User: The target is a diguanylate cyclase domain-containing protein from Carnobacterium maltaromaticum, possibly just one domain of it.

Target sequence: IIRGVRRCPSLVINSGNSGYKEDAQVFMSTSRRFNLPVTMVVIQVKHWNELQRMLSEDQISAVIGRVTSTMKQAIRDNDILYVLERENLTWGLLLFTDQAGARVVTERIKEFFEESISDFSAKNQVQIEIKSGAAEYVQETIKSPYDFVEAAIKELEYDV

Starting nanobody, numbered sequentially along the chain: EVQLVESGGGLVQAGGSLRLSCAASGSTFGLIFKRWYRQAPGKQRELVASIDGDGYTFYVDSVKGRFTISRDNAENTLYLQMNSLKPEDTAVYYCWDWDSDSYPADYWGQGTQVTVSS

Modelled complex:
């Protein structure tokens, strides 16, 4: 169960009912059994509510599509992408890597997104940026998929 | 493992054109972003252009309107068409790939020299 998550009407990815929670549980147990590092990454668009007021529905869908496509292009088949609808639209990534590897992946996602959105941003005279937070799985402190996401949320960059 | 081989460089007069190619081999699972970089003598390597899997492109201001990045997925080849060349474009040009399979890593070709004479 993804508590506090509401689906964005215009976004459909990894949309199975088992979704993020069941996959995260598998990742966590895999990490324990095989001593493999697993990291949860969350991504949001900075100033999302302001952007929603400035852009049309079609333009917002384009932004969502660009974030989603950039993330899909940056991860492997074994890594998993989710949409978590919390108070703000949130993407979740489950990665088989440690926190250092996750940081490299997230910095690349930011770079690729900025490049892919640059013509859109110039045409519409808006600045569109994403922010991230990451938490490596720690058995002693992360007891549930909810805890795992919350640990990553706590590391999320602030809008400034 | 990804291997990248650039070709198509050479000496050209200002105002001329060149087309660079980059043949890619090996695994690129999950990574379809492609980039060209260049490095002028005494300068740091800089991004020139990029293309993603959906065909969205990016160019640095100094080459916009003159350079075109493209890819041929059937031939696994990346291209950079360079028109209206200026002496300032003189550099070694590198294609670039990215792999996040086991540990995220950049992959570089050996480079191809482009020299633009006045």
């Amino acid at each position: 169960i993804i508590r506090g998550v509401r689906r964005c009407p215009s976004l459909v990815i990894n949309s199975g009912n088992s979704g993020y929670k069941e996959d995260a549980q598998v990742f966590m147990s895999t990490s324990r059994r095989f001593n493999l590092p697993v990291t949860m990454v969350v991504i949001q668009v900075k100033h999302w509510n302001e952007l929603q007021r400035m852009l049309s529905e079609d333009q917002i869908s384009a932004v969502i599509g660009r974030v989603t496509s950039t993330m899909k292009q940056a991860i492997r088949d074994n890594d998993i992408l989710y949409v978590l609808e919390r108070e703000n639209l949130t993407w979740g990534l489950l990665l088989f890597t440690d926190q250092a590897g996750a940081r490299v992946v997230t910095e690349r996602i930011k770079e690729f997104f900025e490049e892919s959105i640059s013509d859109f941003s110039a045409k519409n005279q808006v600045q569109i940026e994403i922010k991230s937070g990451a938490a490596e799985y720690v058995q002693e402190t992360i007891k549930s998929p909810y805890d795992f996401v919350e640990a990553a949320i706590k590391e999320l960059e602030y809008d400034v | 493992e990804v291997q990248l081989v650039e070709s198509g460089g050479g000496l050209v007069q200002a105002g001329g054109s060149l087309r660079l190619s980059c043949a890619a081999s090996g695994s690129t699972f999950g990574l379809i972003f492609k980039r060209w970089y260049r490095q002028a003598p005494g300068k740091q390597r800089e991004l020139v252009a990029s293309i993603d899997g959906d065909g969205y492109t990016f160019y640095v201001d100094s080459v916009k309107g003159r350079f075109t990045i493209s890819r041929d997925n059937a031939e696994n080849t990346l291209y950079l068409q360079m028109n209206s060349l200026k002496p300032e474009d003189t550099a070694v040009y590198y294609c670039w790939d990215w792999d996040s399979d086991s540990y995220p890593a950049d992959y570089w070709g050996q480079g191809t020299q482009v020299t633009v004479s006045s």

Advisor: Every structure and binding outcome here comes from computational prediction, not measurement.

User: Is complex formation favoured or disfavoured by the binder mutations L31->V + D52->N?

Advisor: Favoured, in the prediction, so this pair becomes the reference. In CDR1, L31 only grazes the target's Q73, and V31 has no steady contact. In CDR2, D52 packs against Q73, whereas the uncharged N52 just brushes Q73 and the target's S116. The binder's Y56 also loses its hydrogen bond to the target's R66, so the contacts don't explain the gain.

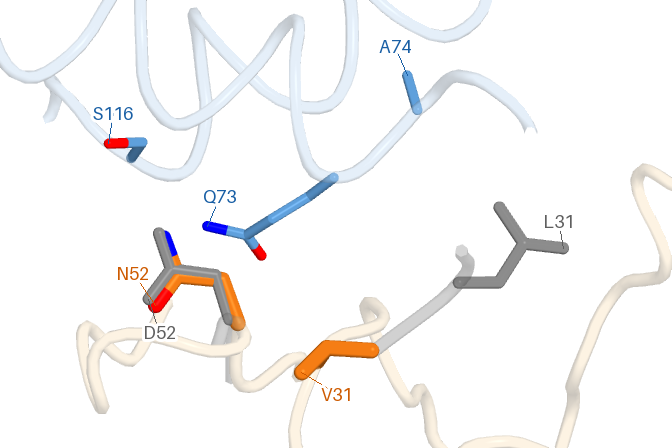
L31->V + D52->N near the target's Q73, A74 and S116, with old side chains gray, new ones orange and target residues blue. Here and below, any dashes link polar atoms that lie close in one sampled model; the description keeps to bonds found in a majority of the models.

User: Could V31->Q + D54->T give the binder a tighter hold?

Advisor: No, a looser hold is predicted, and the reference stays. Q31 reaches the target's Q73 and D77, but only lightly. In CDR2, D54 hydrogen-bonds to the target's S69 and Q73, and the shorter reach of T54's polar group preserves neither bond. That loss may outweigh some new packing elsewhere, though the two mutations aren't separated.

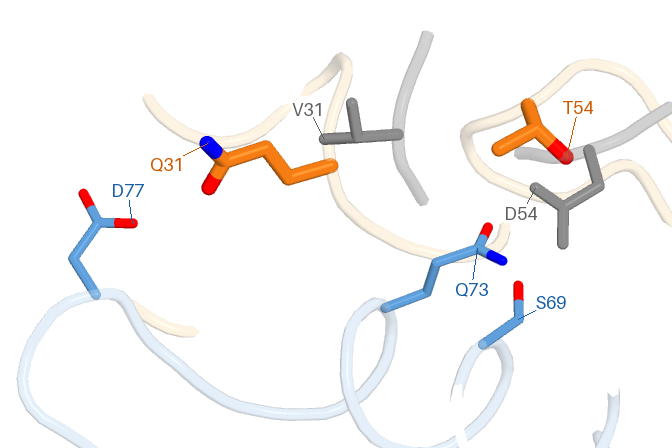
V31->Q + D54->T with the target's S69, Q73 and D77.

User: Will the target be bound less tightly after D54->A + Y103->D?

Advisor: Yes, far less tightly by prediction, and the pair is dropped. No reliable pose emerges, so only the old contacts can be read. Alanine cannot make D54's hydrogen bonds. In CDR3, Y103 hydrogen-bonds to the target's D98 and the backbone of its G101, and an aspartate there might repel D98. Either mutation could be responsible.

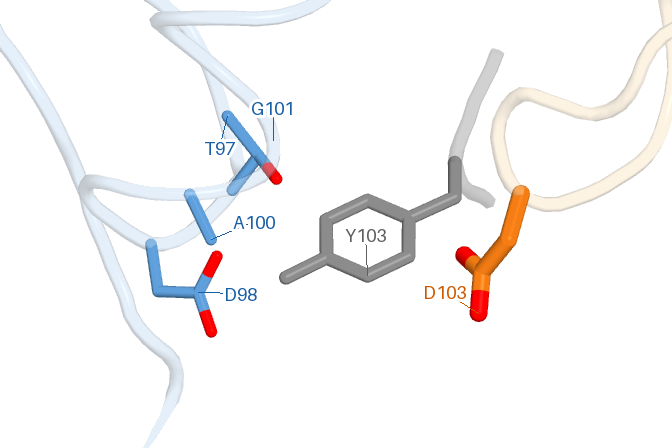
Y103->D laid onto the earlier pose, near the target's T97, D98, A100 and G101.

User: Does S50->G + Y103->L favour or disfavour the complex?

Advisor: It is predicted to disfavour it strongly, so the reference holds. Again the binder cannot be placed with confidence. Glycine removes the CDR2 hydroxyl with which S50 bonds to the target's E115, while leucine lacks Y103's ring and hydroxyl. Both give up hydrogen bonds, and their shares of the damage are unknown.

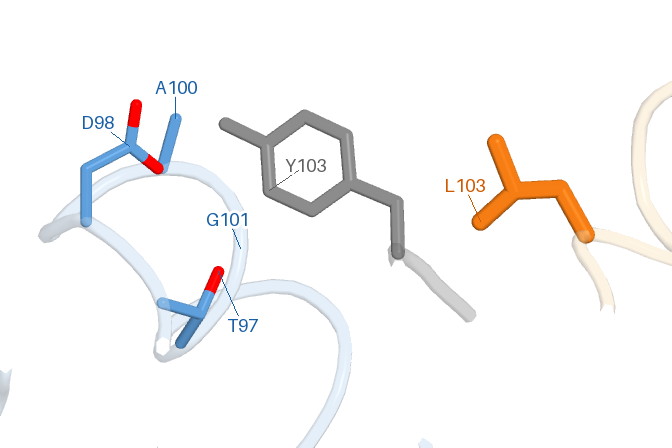
Y103->L laid onto the earlier pose, beside the target's T97, D98, A100 and G101.

User: Could P104->D tighten the hold?

Advisor: Yes, a much tighter hold is predicted, and this is the new reference. The CDR3 proline packs against the target's V104, which the aspartate hardly touches. The gains lie elsewhere: the binder's F33 and S100 now pack on the target's A74, and its Y103 leaves the target's G101 and bonds to D79. The binder's R35 does lose its packing on the target's F112. Removing proline's backbone constraint may let the loop settle better.

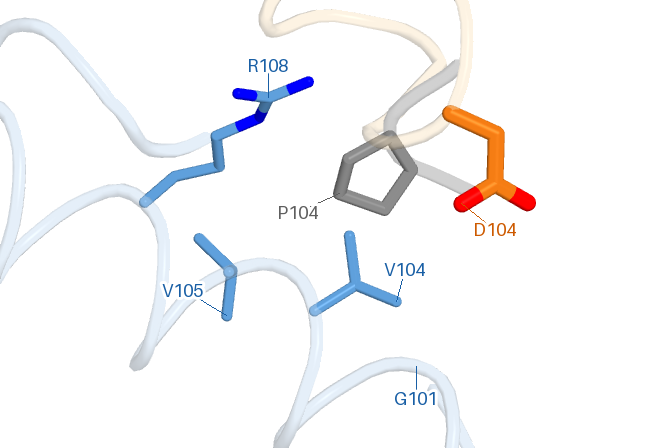
P104->D with the target's G101, V104, V105 and R108.

User: Will the target be bound less tightly after V31->L?

Advisor: No, about equally tightly in the prediction, so V31 stays. Neither side chain has a lasting target contact. Since restoring leucine changes so little, D52->N probably supplied the first round's gain, although CDR3 has changed since then.

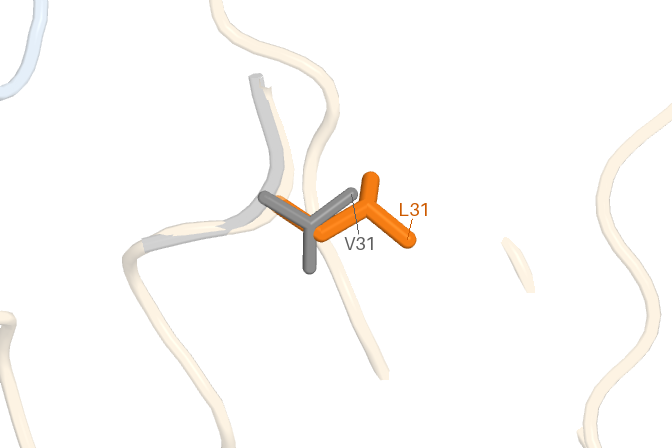
V31->L, with no target residue close enough to draw.

User: Is complex formation favoured or disfavoured by F33->Y + F58->H?

Advisor: Heavily disfavoured, the prediction says, and neither is kept. F33 in CDR1 packs against the target's Q73, A74 and F112. Y33 keeps F112 and bonds to the target's E115, but leaves Q73 and A74. In CDR2, H58 still lies against E115 but trades F58's packing on the target's S118 for a hydrogen bond. The new polar bonds seem a poor exchange for nonpolar packing, though neither mutation is tested alone.

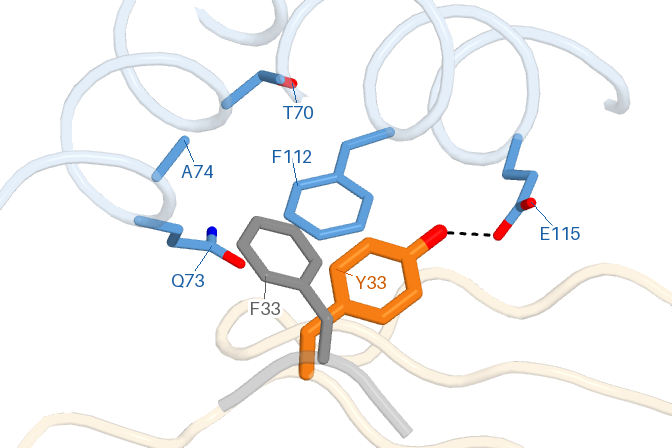
F33->Y among the target's T70, Q73, A74, F112 and E115.

User: Could S50->I + Y103->T give a tighter hold?

Advisor: No, a far looser one is predicted, leaving the reference unchanged. There is no trustworthy pose. Isoleucine puts a bulky hydrocarbon where S50 bonds to the target's E115. Threonine is probably too short to replace Y103, which in the reference packs on the target's R76, T97 and V105 and bonds to D79. Either loss could matter.

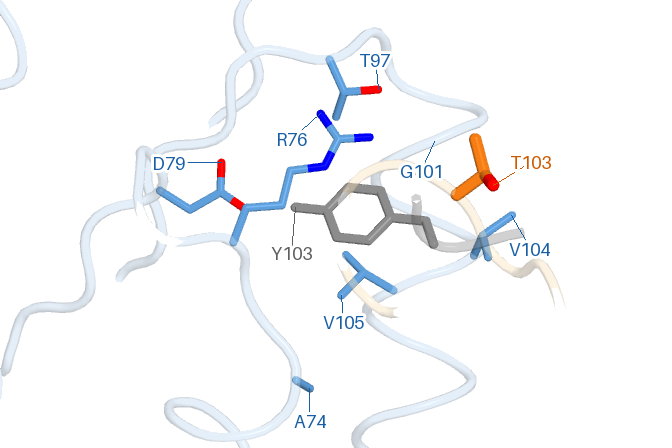
Y103->T laid onto the earlier pose, with target residues including R76, D79, T97 and V105.

User: Does G53->N leave the target less tightly bound?

Advisor: Yes, less tightly as modelled, so glycine stays. This CDR2 position keeps its backbone hydrogen bond to the target's Q73, and asparagine even adds packing there. The contacts don't account for the decline; perhaps the turn needs glycine's conformational freedom.

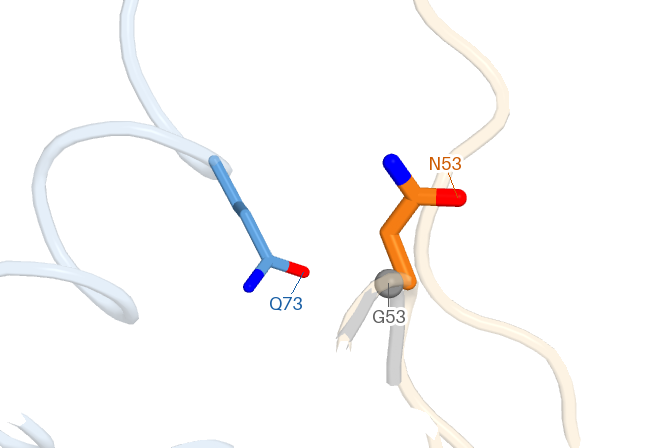
G53->N beside the target's Q73.

User: Is the complex favoured or disfavoured by S50->D + W96->F?

Advisor: Strongly disfavoured in the prediction, and the pair is discarded. The pose shifts. D50 forms a salt bridge with the target's R66 in place of serine's bond to E115, a carboxylate it would tend to repel. In CDR3, W96 spans the target's R108 and F112, while the smaller F96 reaches only F112. The binder's I32 and F33 also lose packing on the target's Q73 and A74, respectively, and new bonds from its R35 and Y37 apparently don't compensate.

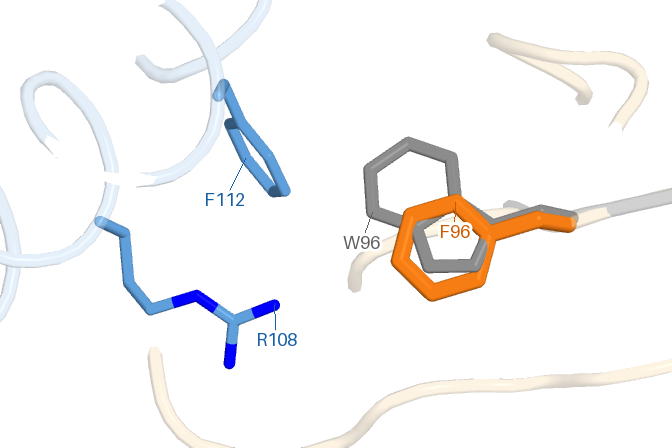
W96->F with the target's R108 and F112, the old binder laid onto the new pose.

User: Could W98->Y + S100->M strengthen the hold?

Advisor: No, the predicted hold is much weaker, so both CDR3 residues stay as they are. W98 packs on the target's A74, R108 and F112; Y98 gives up A74 and bonds to the target's Q73 backbone. Little S100 sits against A74, whereas M100 only skims the target from Q73 to R76. The binder's F33 loses A74 too, suggesting that together these mutations spoil a close fit around that alanine.

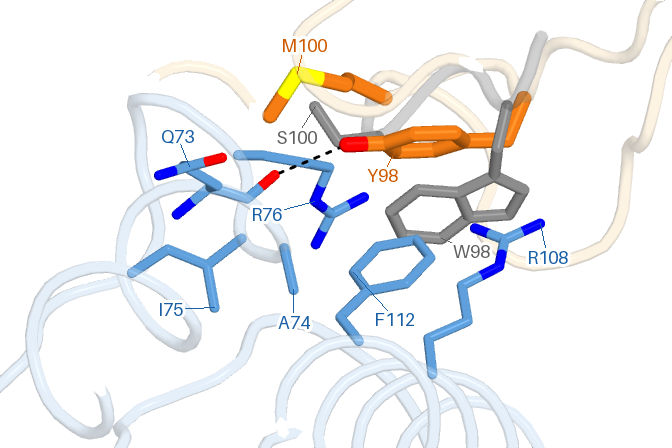
W98->Y + S100->M with the target's Q73, A74, I75, R76, R108 and F112.

User: Will the target be held less tightly after I32->F?

Advisor: Yes, much less tightly by prediction, and I32 is retained. This CDR1 isoleucine packs on the target's Q73, which phenylalanine scarcely meets. The pose moves, parting the binder's F33 from the target's A74 and the binder's W96 from the target's R108. The ring is probably too bulky here.

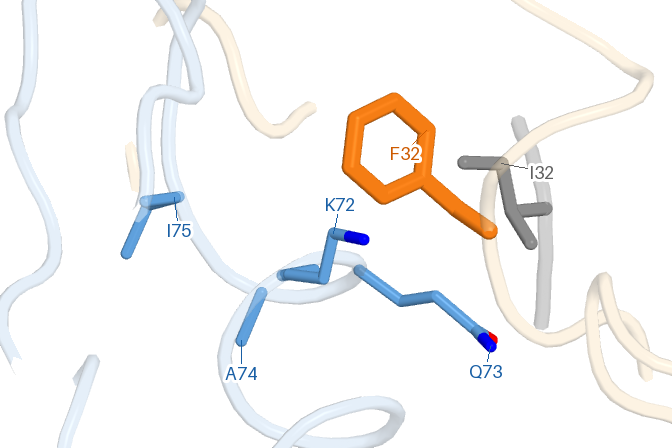
I32->F near the target's K72, Q73, A74 and I75.

User: Does D104->N + D106->T favour or disfavour complex formation?

Advisor: It is computed to disfavour it sharply, so the reference stands. Both remove negative charge from CDR3. N104 grazes the target's V104 just as D104 does, but T106 cannot keep D106's salt bridge to the target's R108. The binder's F33 and W96 also lose their packing on the target's A74 and R108. The broken bridge is the likeliest cause, though it isn't isolated.

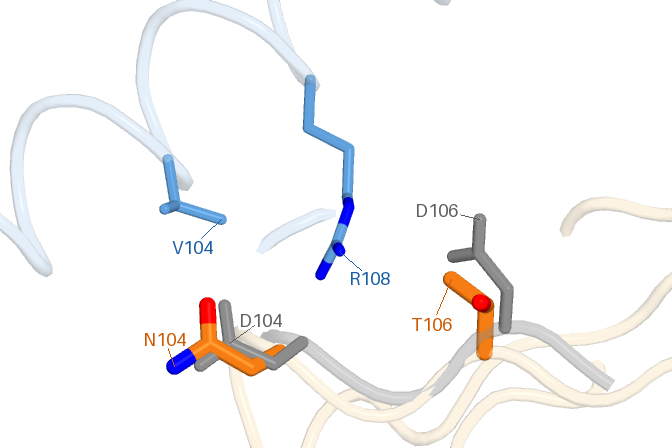
D104->N + D106->T with the target's V104 and R108.

User: Could D54->K give a tighter hold?

Advisor: No, a far looser hold is predicted, and D54 remains. No dependable pose is found. Lysine is longer and positive, and cannot accept hydrogen bonds from the target's S69 and Q73 as aspartate can. Together with the threonine and alanine rounds, this single mutation suggests that the carboxylate matters.

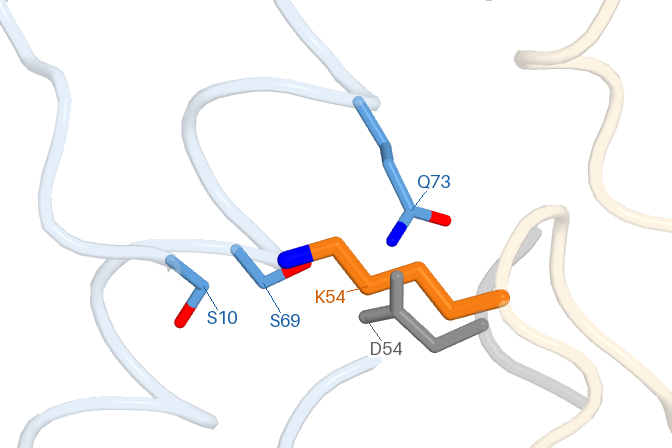
D54->K laid onto the earlier pose, near the target's S10, S69 and Q73.

User: Will the target be bound less tightly after D101->Q + D106->E?

Advisor: No, more tightly in the prediction, and the pair becomes the reference. In CDR3, D101 makes a backbone hydrogen bond to the target's R76; Q101 instead packs on R76 and bonds to the backbone of the target's D77. A longer, neutral side chain may suit that acidic neighbour better. E106 preserves the salt bridge to the target's R108. Neither mutation can be credited alone.

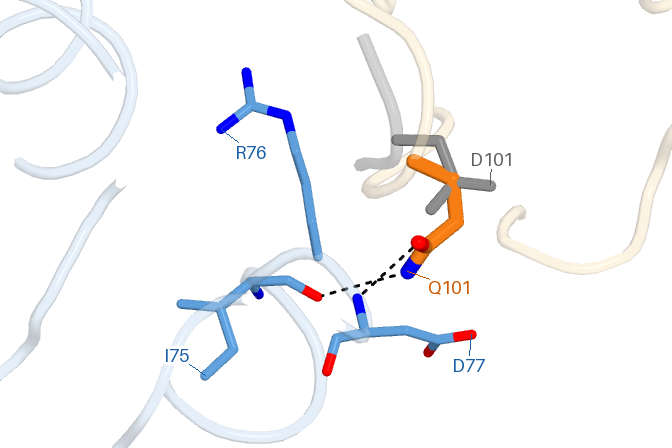
D101->Q with the target's I75, R76 and D77.

User: Which design comes out best, and what does this target want?

Advisor: The best carries L31->V + D52->N + D101->Q + P104->D + D106->E, and is predicted to bind far better than the start, with a confidently modelled interface.

Final sequence: EVQLVESGGGLVQAGGSLRLSCAASGSTFGVIFKRWYRQAPGKQRELVASINGDGYTFYVDSVKGRFTISRDNAENTLYLQMNSLKPEDTAVYYCWDWDSQSYDAEYWGQGTQVTVSS

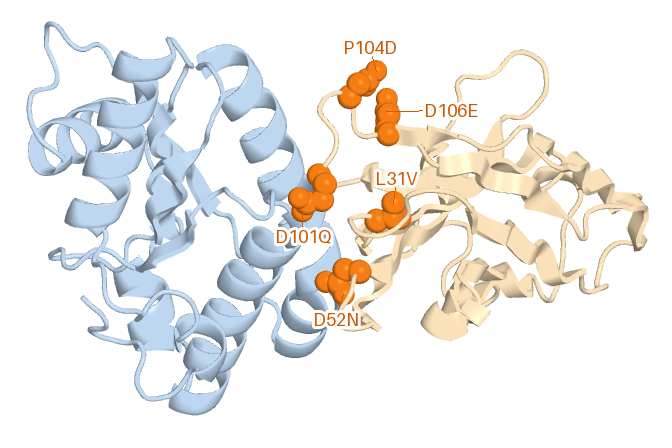
The whole final complex, target pale blue and binder pale orange, with side chains that differ from the start as orange spheres.

The predictions favour an aromatic core, with the binder's F33, W96 and W98 covering the target's A74, R108 and F112, and its F58 against the target's E115 and S118. Around the target's Q73, they favour the binder's compact I32, G53 and hydrogen-bonding D54. The binder's R35 pairs with the target's E111 and E115, its small S50 bonds to E115, and an acid at 106 meets the target's R108. In CDR3, they prefer aspartate to proline at 104, and glutamine at 101 alongside E106. Binder position 31 takes valine or leucine.

They argue against a bulky ring at 32, asparagine at 53 and losing the acid at 54. Replacing the binder's S50, Y103 or core aromatics, or neutralising 106, also looks unfavourable, though those mutations only come in pairs.